# Antibody contacts on a bacterial elongation factor-like protein

The target is a bacterial translation elongation factor-like protein, or possibly one domain of it. Its site is a surface of β-strands and adjoining loops, where charged and hydrophobic side chains lie close together. The binder is an antibody Fv, numbered sequentially along each chain. All structures and outcomes here are computed predictions, and none is an experimental measurement.

Target sequence: MEIKVGTISHTYEKIGVAVVELIESLRVGDLIHISGHRSDLTQRVDSMQLEHQHVQAADRGQSVGLKVSGEVREHDIVYKIIEED

Starting design: VH: DVQLQESGPSLVKPSQTLSLTCSVTGDSINIPIWSWIRKFPGNRLEYMGYVADDGGTRYNPSLKSRISITRDTSKNQYYLDLNSVTTEDTATYYCANYALLYWGQGTLVTVSA VL: DIVLTQSPATLSVTPGNSVSLSCRASQSVRDNVHWYQQKSHESPRLLIKYADIRLSGIPSRFSGSGSGTDFTLSINSVETEDFGMYFCQQNLYSPSTFGGGTKLEIK

A model of the two together, with the target as the first chain:
């Protein structure tokens, strides 16, 4: 199962970070799929930051800095892959 | 880029286990989910399941306990085992990533006495 | 399981004409529908993801539309290399499921 958790609002390519505007919760260790016209990246959430602080989880309405392992762009959609059970 | 290649026997007898290998080469990108899909005669596609980088699996309920998908990260290989096959398991088997963007070439497996 | 019904099963077209391929889901899958082309003796090729996002490298004559239960793949001015099978897939609910396909053939 796959749910939309947010949209990339900004990227910092040199440090491999994307800012995600969350509409659903996200946790370190979640499987995510980032998809856009030129982007298709599947990864685990390795690290996240809120307000320059490392966090294990973030909730809807927060802007989280997400470490990304490949090319992503502004306006790409972030999906969480949910294992049922 | 990433290349996938399925390998294994092309003929399996009923009641045996169908065993296939997906070998992944190319980029060093760690792709966390690898999937198996099959295409039956008559052009019906079935998503069989996946294995994740932590060893977690998710299987199509239609295959229940007959299916096992495993991995060997040291070899960049992913395996499909389908137990107790019948002639209805005759299909072309593909491995692919989660997004089904990268596909292997497919291997036809015939189940016949 | 979510049933995807593709229609027509076979579509005969003269090159240069335009066609539309239908995919209907048994319940809403929002925009989580993806379109594949498969030619004889080849693996499926992803064309369109999430209903309307055409992949880089796919010709602009291909486009997708729809949401919820009704989805369309459009091919404007069909070329001879476009003949083959076309499948839709939903990936919102587990297990992921495919439509029965539409065969696009020369008239």
């Amino acid at each position: 199962m796959e749910i939309k958790v947010g949209t990339i609002s900004h990227t910092y390519e040199k440090i491999g970070v994307a800012v995600v505007e969350l509409i659903e919760s996200l946790r370190v260790g979640d499987l995510i799929h980032i998809s856009g016209h030129r982007s298709d990246l599947t990864q685990r959430v390795d690290s996240m930051q809120l307000e320059h602080q490392h966090v294990q989880a973030a909730d809807r309405g927060q802007s989280v800095g997400l470490k990304v392992s490949g090319e992503v762009r502004e306006h790409d959609i972030v999906y969480k892959i949910i294992e049922e059970d | 880029d990433v290349q996938l290649q399925e390998s294994g026997p092309s003929l399996v007898k009923p009641s045996q286990t169908l065993s296939l290998t997906c070998s992944v080469t190319g980029d060093s990108i760690n792709i966390p989910i690898w999937s198996w899909i099959r295409k039956f005669p008559g052009n019906r596609l079935e998503y069989m399941g996946y294995v994740a980088d932590d060893g977690g699996t998710r299987y199509n309920p239609s295959l229940k306990s007959r299916i096992s998908i495993t991995r060997d990260t040291s070899k960049n290989q992913y395996y499909l085992d389908l137990n107790s096959v019948t002639t209805e398991d005759t299909a072309t088997y593909y491995c692919a990533n989660y997004a089904l963007l990268y596909w292997g070439q497919g291997t036809l497996v015939t189940v016949s006495a | 399981d979510i049933v995807l019904t593709q229609s027509p099963a076979t579509l005969s077209v003269t090159p240069g004409n335009s066609v539309s391929l239908s995919c209907r889901a048994s319940q809403s899958v929002r925009d989580n529908v993806h379109w594949y082309q498969q030619k004889s003796h080849e693996s499926p090729r992803l064309l369109i993801k999430y209903a309307d996002i055409r992949l880089s490298g796919i010709p602009s004559r291909f486009s997708g539309s729809g949401s919820g239960t009704d989805f369309t793949l459009s091919i404007n001015s069909v070329e001879t290399e476009d003949f083959g099978m076309y499948f839709c897939q939903q990936n919102l609910y587990s297990p992921s499921t495919f439509g029965g396909g539409t065969k696009l053939e020369i008239k």

The starting design is the first working design, and each trial is made from and compared with the working design of the moment.

## The light chain and CDR-H3

Trial 1 is light-chain R54G, at an arginine whose backbone hydrogen-bonds to target His37. The score is about level, and the mutation is not kept. Glycine only grazes His37, and a backbone hydrogen bond between light-chain Leu92 and target Glu2 also disappears. Neither bond seems essential.

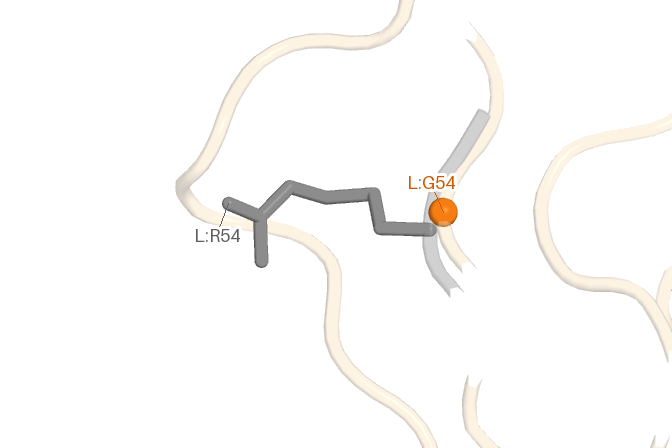
Light-chain R54G, with the old side chain gray and the new one orange; target residues, blue in the close-ups, are too distant to be drawn here. Only one of the repeated predictions is pictured each time, with dashes for its possible hydrogen bonds; the text counts only contacts that most of the models share.

Trial 2 pairs heavy-chain Y98L with light-chain D31Q. Tyr98 hydrogen-bonds to target Glu2 and rests against target His33, Thr42 and Ile81, while Asp31 just brushes target Tyr79. The pair is inferior by the score and is dropped. The model cannot place this variant with confidence. Leucine lacks both the ring and the hydroxyl of tyrosine, a plausible cause, though D31Q may contribute.

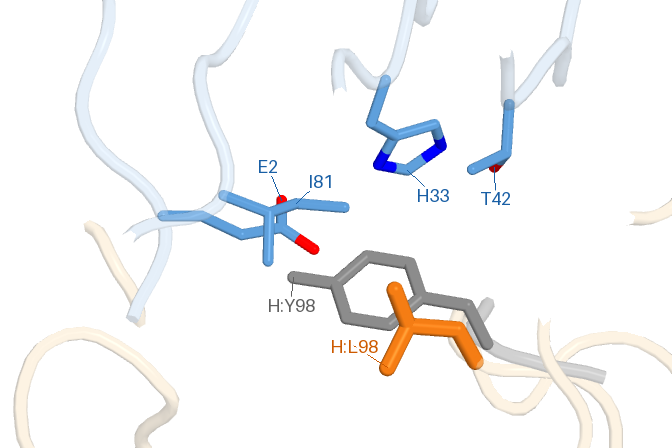
Heavy-chain Y98L with target Glu2, His33, Thr42 and Ile81.

Trial 3 combines heavy-chain Y98I, at that same tyrosine, with light-chain K49H. Framework residue Lys49 forms a salt bridge with target Asp40 and hydrogen-bonds to target Ser35 and the backbone of Gly36 and Ser39. By the score the variant is far inferior, so it is discarded. No reliable pose emerges. Histidine is shorter than lysine and mostly uncharged, so it probably cannot serve that cluster of oxygens, but its effect is inseparable from the loss of the tyrosine.

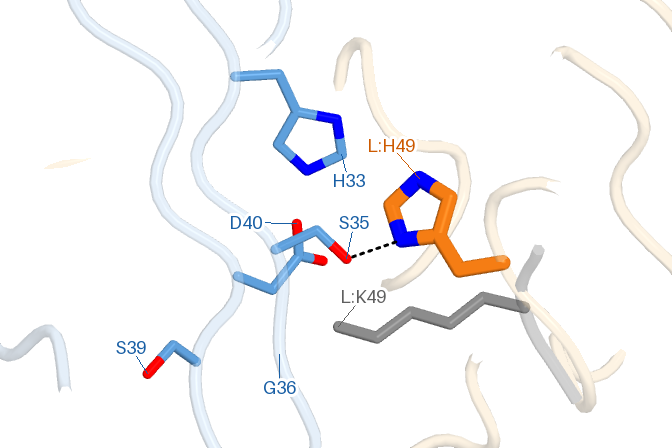
Light-chain K49H with target His33, Ser35, Gly36, Ser39 and Asp40.

Trial 4 makes light-chain L92N, where leucine shares a backbone hydrogen bond with target Glu2. It proves superior by the score and becomes the working design. Asn92 only skims target Met1 and Glu2, while heavy-chain Tyr98 now also lies against Glu2. A polar residue may suit this edge better than leucine, but the contacts do not clearly explain the gain.

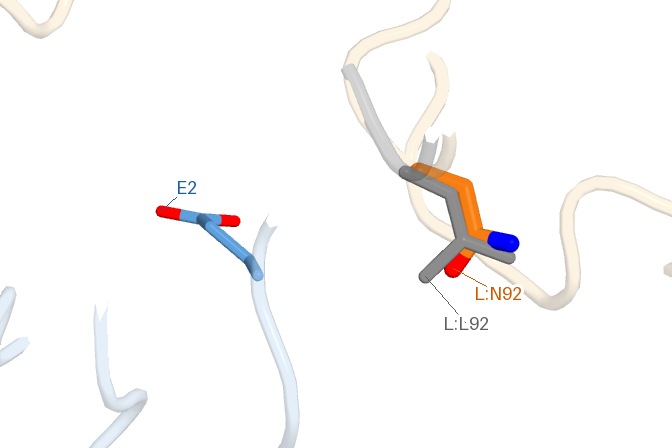
Light-chain L92N with target Glu2.

## CDR-H2 and the light-chain loops

Trial 5 introduces heavy-chain G56R at a glycine with no lasting target contact. The score hardly moves, and the glycine stays. The arginine forms a salt bridge with target Glu83, in the flexible-looking tail of the chain, where competition from water may leave an ion pair worth little.

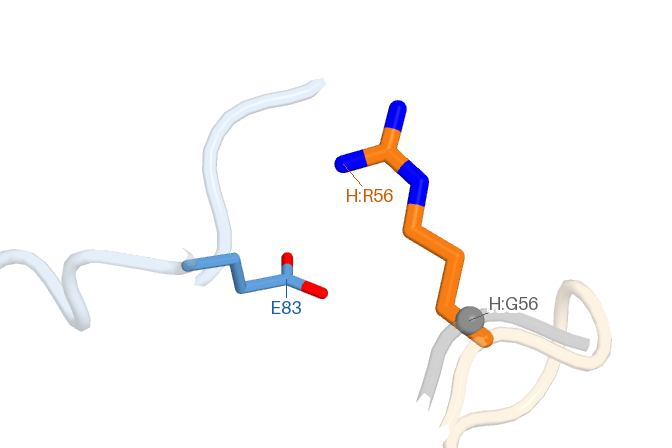
Heavy-chain G56R with target Glu83.

Trial 6 is light-chain S56T, at a serine in faint contact with target His37. The two designs are comparable by the score, so the mutation is left out. Threonine hydrogen-bonds to the His37 backbone. As in trial 1, bonds to this loop residue appear to count for little.

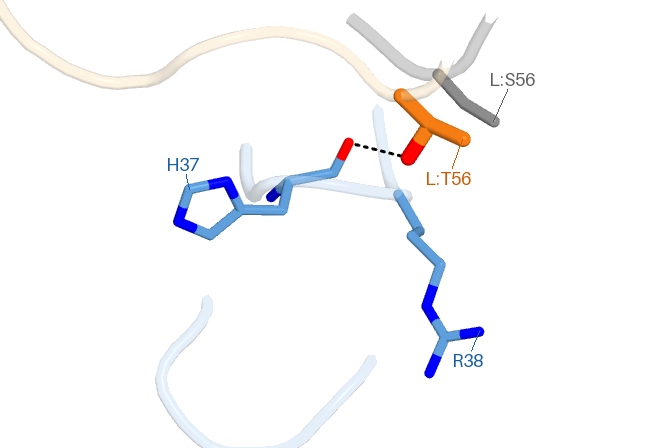
Light-chain S56T with target His37 and Arg38.

Trial 7 joins heavy-chain A52M and D54A. Ala52 lightly contacts target Leu31, Arg44 and Glu83, and Asp54 sits against Arg44 in a salt bridge. The result is inferior by the score and is not carried forward. Met52 presses against Leu31 and Glu83, but Ala54 scarcely reaches Arg44. Heavy-chain Arg58 and Tyr98 also lose their packing against target Glu83 and His33, respectively. Either methionine's bulk or the loss of a polar partner for Arg44 could be responsible.

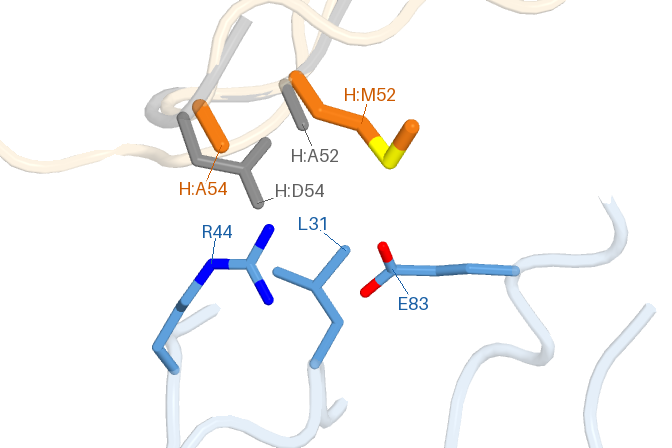
Heavy-chain A52M and D54A with target Leu31, Arg44 and Glu83.

Trial 8 couples heavy-chain D54N, at the aspartate paired with target Arg44, with light-chain N91D, at an asparagine on the fringe of target Glu2. The score marks it far inferior, and both mutations are set aside. Its pose is too uncertain to read. The pair removes a negative charge beside an arginine and adds one near a glutamate, and either change could be unfavorable.

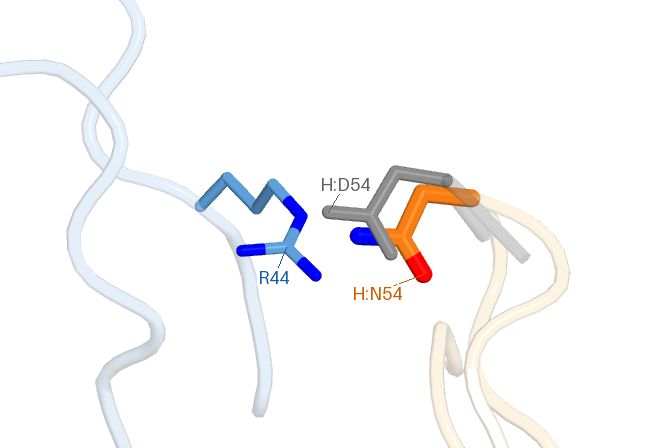
Heavy-chain D54N with target Arg44.

## The Glu2 patch and the Arg44 edge

Trial 9 makes heavy-chain Y98K and light-chain K49T. Tyr98 spans target Glu2, His33, Thr42 and Ile81, and Lys49 engages target Ser35, Gly36, Ser39 and Asp40. This variant is far inferior by the score and is not adopted. The model finds no dependable placement for it. Lysine might pair with Glu2 but offers no flat ring, and threonine is probably too short to replace the light-chain lysine's bonds.

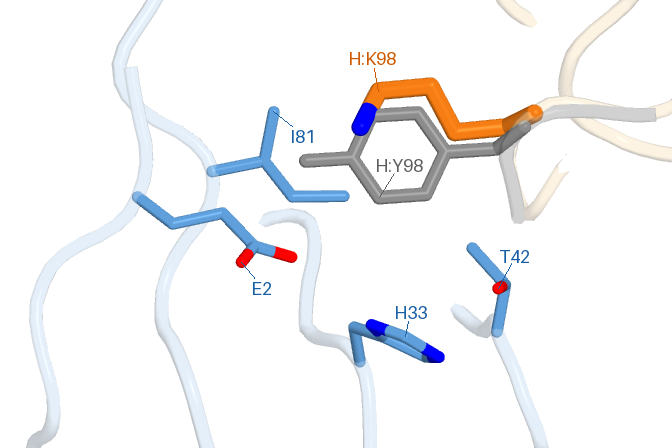
Heavy-chain Y98K, laid onto the earlier design's pose, with target Glu2, His33, Thr42 and Ile81.

Trial 10 combines heavy-chain D54S with light-chain I53N. Asp54 holds the salt bridge to target Arg44, and Ile53 leans on target His37. The score shows no real difference, and the working design stands. Ser54 hydrogen-bonds to Arg44, while Asn53 only grazes target Gly36 and His37. A negative charge at heavy-chain position 54 therefore seems dispensable, which casts suspicion on light-chain N91D in trial 8 without proving it the cause.

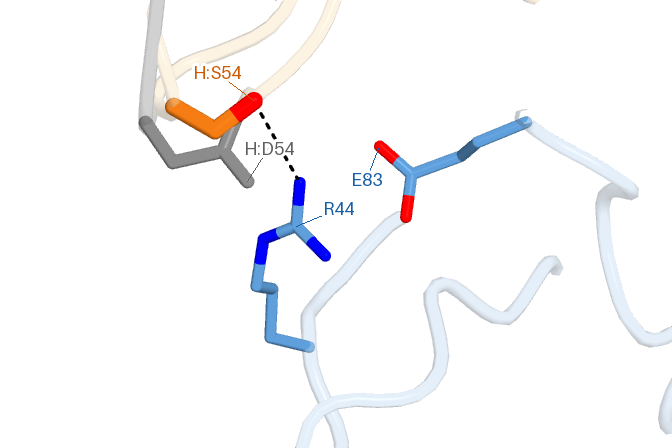
Heavy-chain D54S with target Arg44 and Glu83.

## CDR-H1 and the Thr42 strand

Trial 11 pairs heavy-chain P32I with light-chain D52S. Pro32 nestles against target Leu31, Thr42 and Gln43, while Asp52 has no consistent contact. The variant is on a par by the score and is not retained. Ser52 stays clear of the target. Ile32 keeps the proline's contacts and adds a backbone hydrogen bond to Thr42, plausibly through the amide hydrogen that proline lacks. Heavy-chain Asn30 also meets target Leu41 and bonds backbone to backbone with Thr42, yet these additions bring no net gain here.

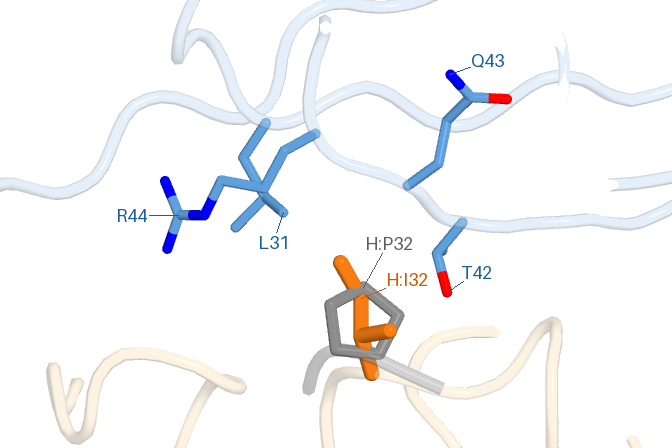
Heavy-chain P32I with target Leu31, Thr42, Gln43 and Arg44.

Trial 12 makes heavy-chain I31Q and P32I. Ile31 has no stable contact, and Pro32 rests on target Leu31, Thr42 and Gln43. By the score this pair is far superior, and it becomes the working design. Gln31 hydrogen-bonds to the backbone of target Asp40. The Asn30 and Ile32 bonds to Thr42 reappear, Ile32 extends to target Arg44, and heavy-chain Ile33 settles against Thr42. The loop now follows the target strand much as another β-strand would. Comparison with trial 11 suggests that glutamine completes this pairing, though I31Q is never tested alone.

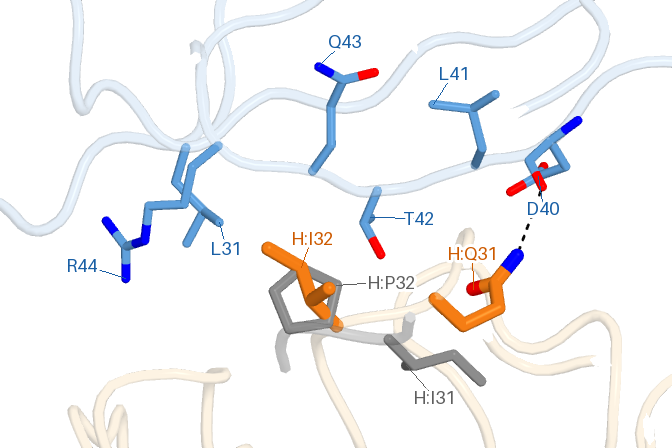
Heavy-chain P32I and I31Q with target Leu31, Asp40, Leu41, Thr42, Gln43 and Arg44.

## Around the rim of the site

Trial 13 joins heavy-chain I29K and G56R. Ile29 makes marginal contact with target Ser69, and Gly56 has no regular partner. The score rates the pair superior, and both mutations enter the working design. Lys29 remains at the margin of Ser69. Arg56 hydrogen-bonds to the backbone of target Gly29 and lies along target Leu31 and Glu83, despite the like charge of target Arg44 nearby. Since G56R alone makes no difference in trial 5, the gain may come from Lys29, from the arginine's new placement alongside the altered CDR-H1, or from both.

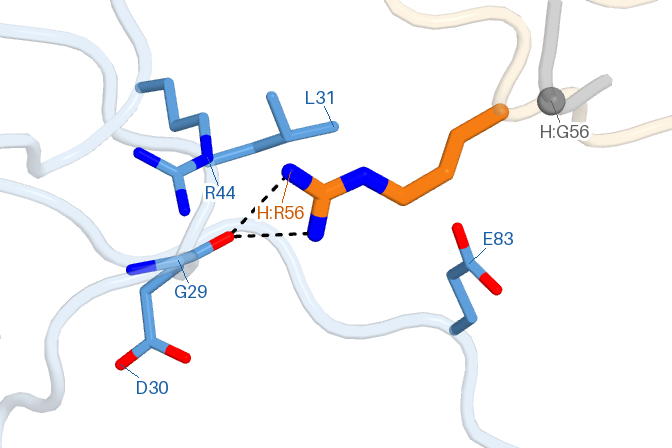
Heavy-chain G56R with target Gly29, Asp30, Leu31, Arg44 and Glu83.

Trial 14 is heavy-chain R58K. The arginine hydrogen-bonds to the backbone of target Ile82 and contacts target Glu83. Little separates the designs by the score, and Arg58 stays. Lysine shifts to a salt bridge with target Glu84, suggesting that this acidic tail accommodates either long cation.

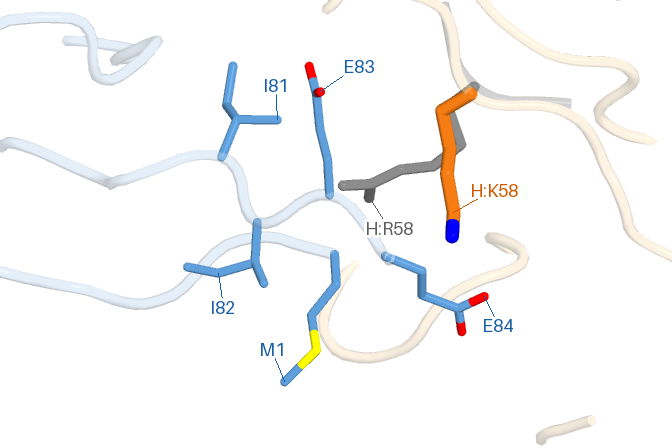
Heavy-chain R58K with target Met1, Ile81, Ile82, Glu83 and Glu84.

Trial 15 is light-chain N32Q, at an asparagine hydrogen-bonded to target Glu2. The score is essentially unchanged, and the mutation is not taken up. Glutamine loses the bond and only brushes target Glu2 and Tyr79. Heavy-chain Tyr98 and light-chain Tyr50 also bond to Glu2, which may make this bond redundant.

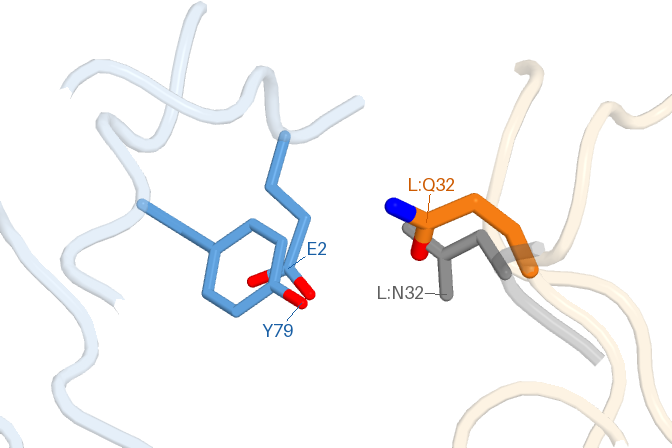
Light-chain N32Q with target Glu2 and Tyr79.

## What the target wants

The best design overall comes from trial 13 and carries heavy-chain I29K, I31Q, P32I and G56R with light-chain L92N. It is far superior to the start by the score, and its interface is predicted with confidence.

Final design: VH: DVQLQESGPSLVKPSQTLSLTCSVTGDSKNQIIWSWIRKFPGNRLEYMGYVADDGRTRYNPSLKSRISITRDTSKNQYYLDLNSVTTEDTATYYCANYALLYWGQGTLVTVSA VL: DIVLTQSPATLSVTPGNSVSLSCRASQSVRDNVHWYQQKSHESPRLLIKYADIRLSGIPSRFSGSGSGTDFTLSINSVETEDFGMYFCQQNNYSPSTFGGGTKLEIK

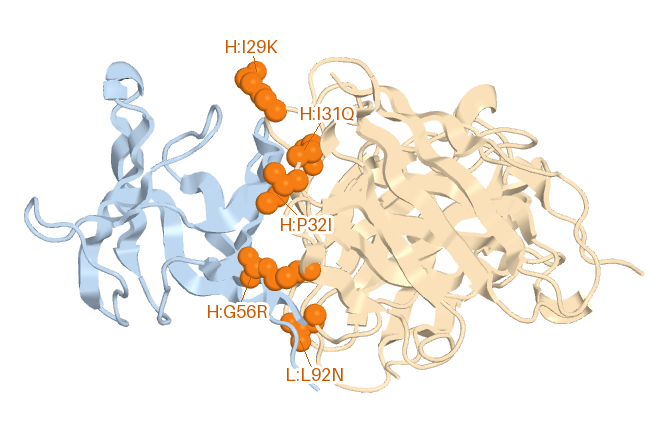
The final complex, with the target pale blue, the binder pale orange and side chains that differ from the start as orange spheres.

The predictions favor a CDR-H1 that pairs with the target strand from Asp40 to Arg44. That means backbone hydrogen bonds from heavy-chain positions 30 and 32 to Thr42, a polar glutamine at 31 reaching Asp40, and hydrophobic side chains at 32 and 33.

They also favor keeping heavy-chain Tyr98 and light-chain Tyr50, whose rings and hydroxyls cover target Glu2 and His33, and light-chain Lys49, a long donor for the Ser35 to Ser39 segment. Every variant replacing Tyr98 or Lys49 loses its well-defined pose, although each carries two mutations and Tyr50 is untested.

At the edges, the model prefers asparagine to leucine at light-chain 92 and favors heavy-chain Lys29 and Arg56 as a pair. It accepts aspartate or serine at heavy-chain 54 and either arginine or lysine at 58. The combinations to avoid are bulk at heavy-chain 52 with alanine at 54, and an acid at light-chain 91, near target Glu2, with asparagine at heavy-chain 54. An extra bond to target His37 or a lone salt bridge to the acidic tail brings no predicted benefit.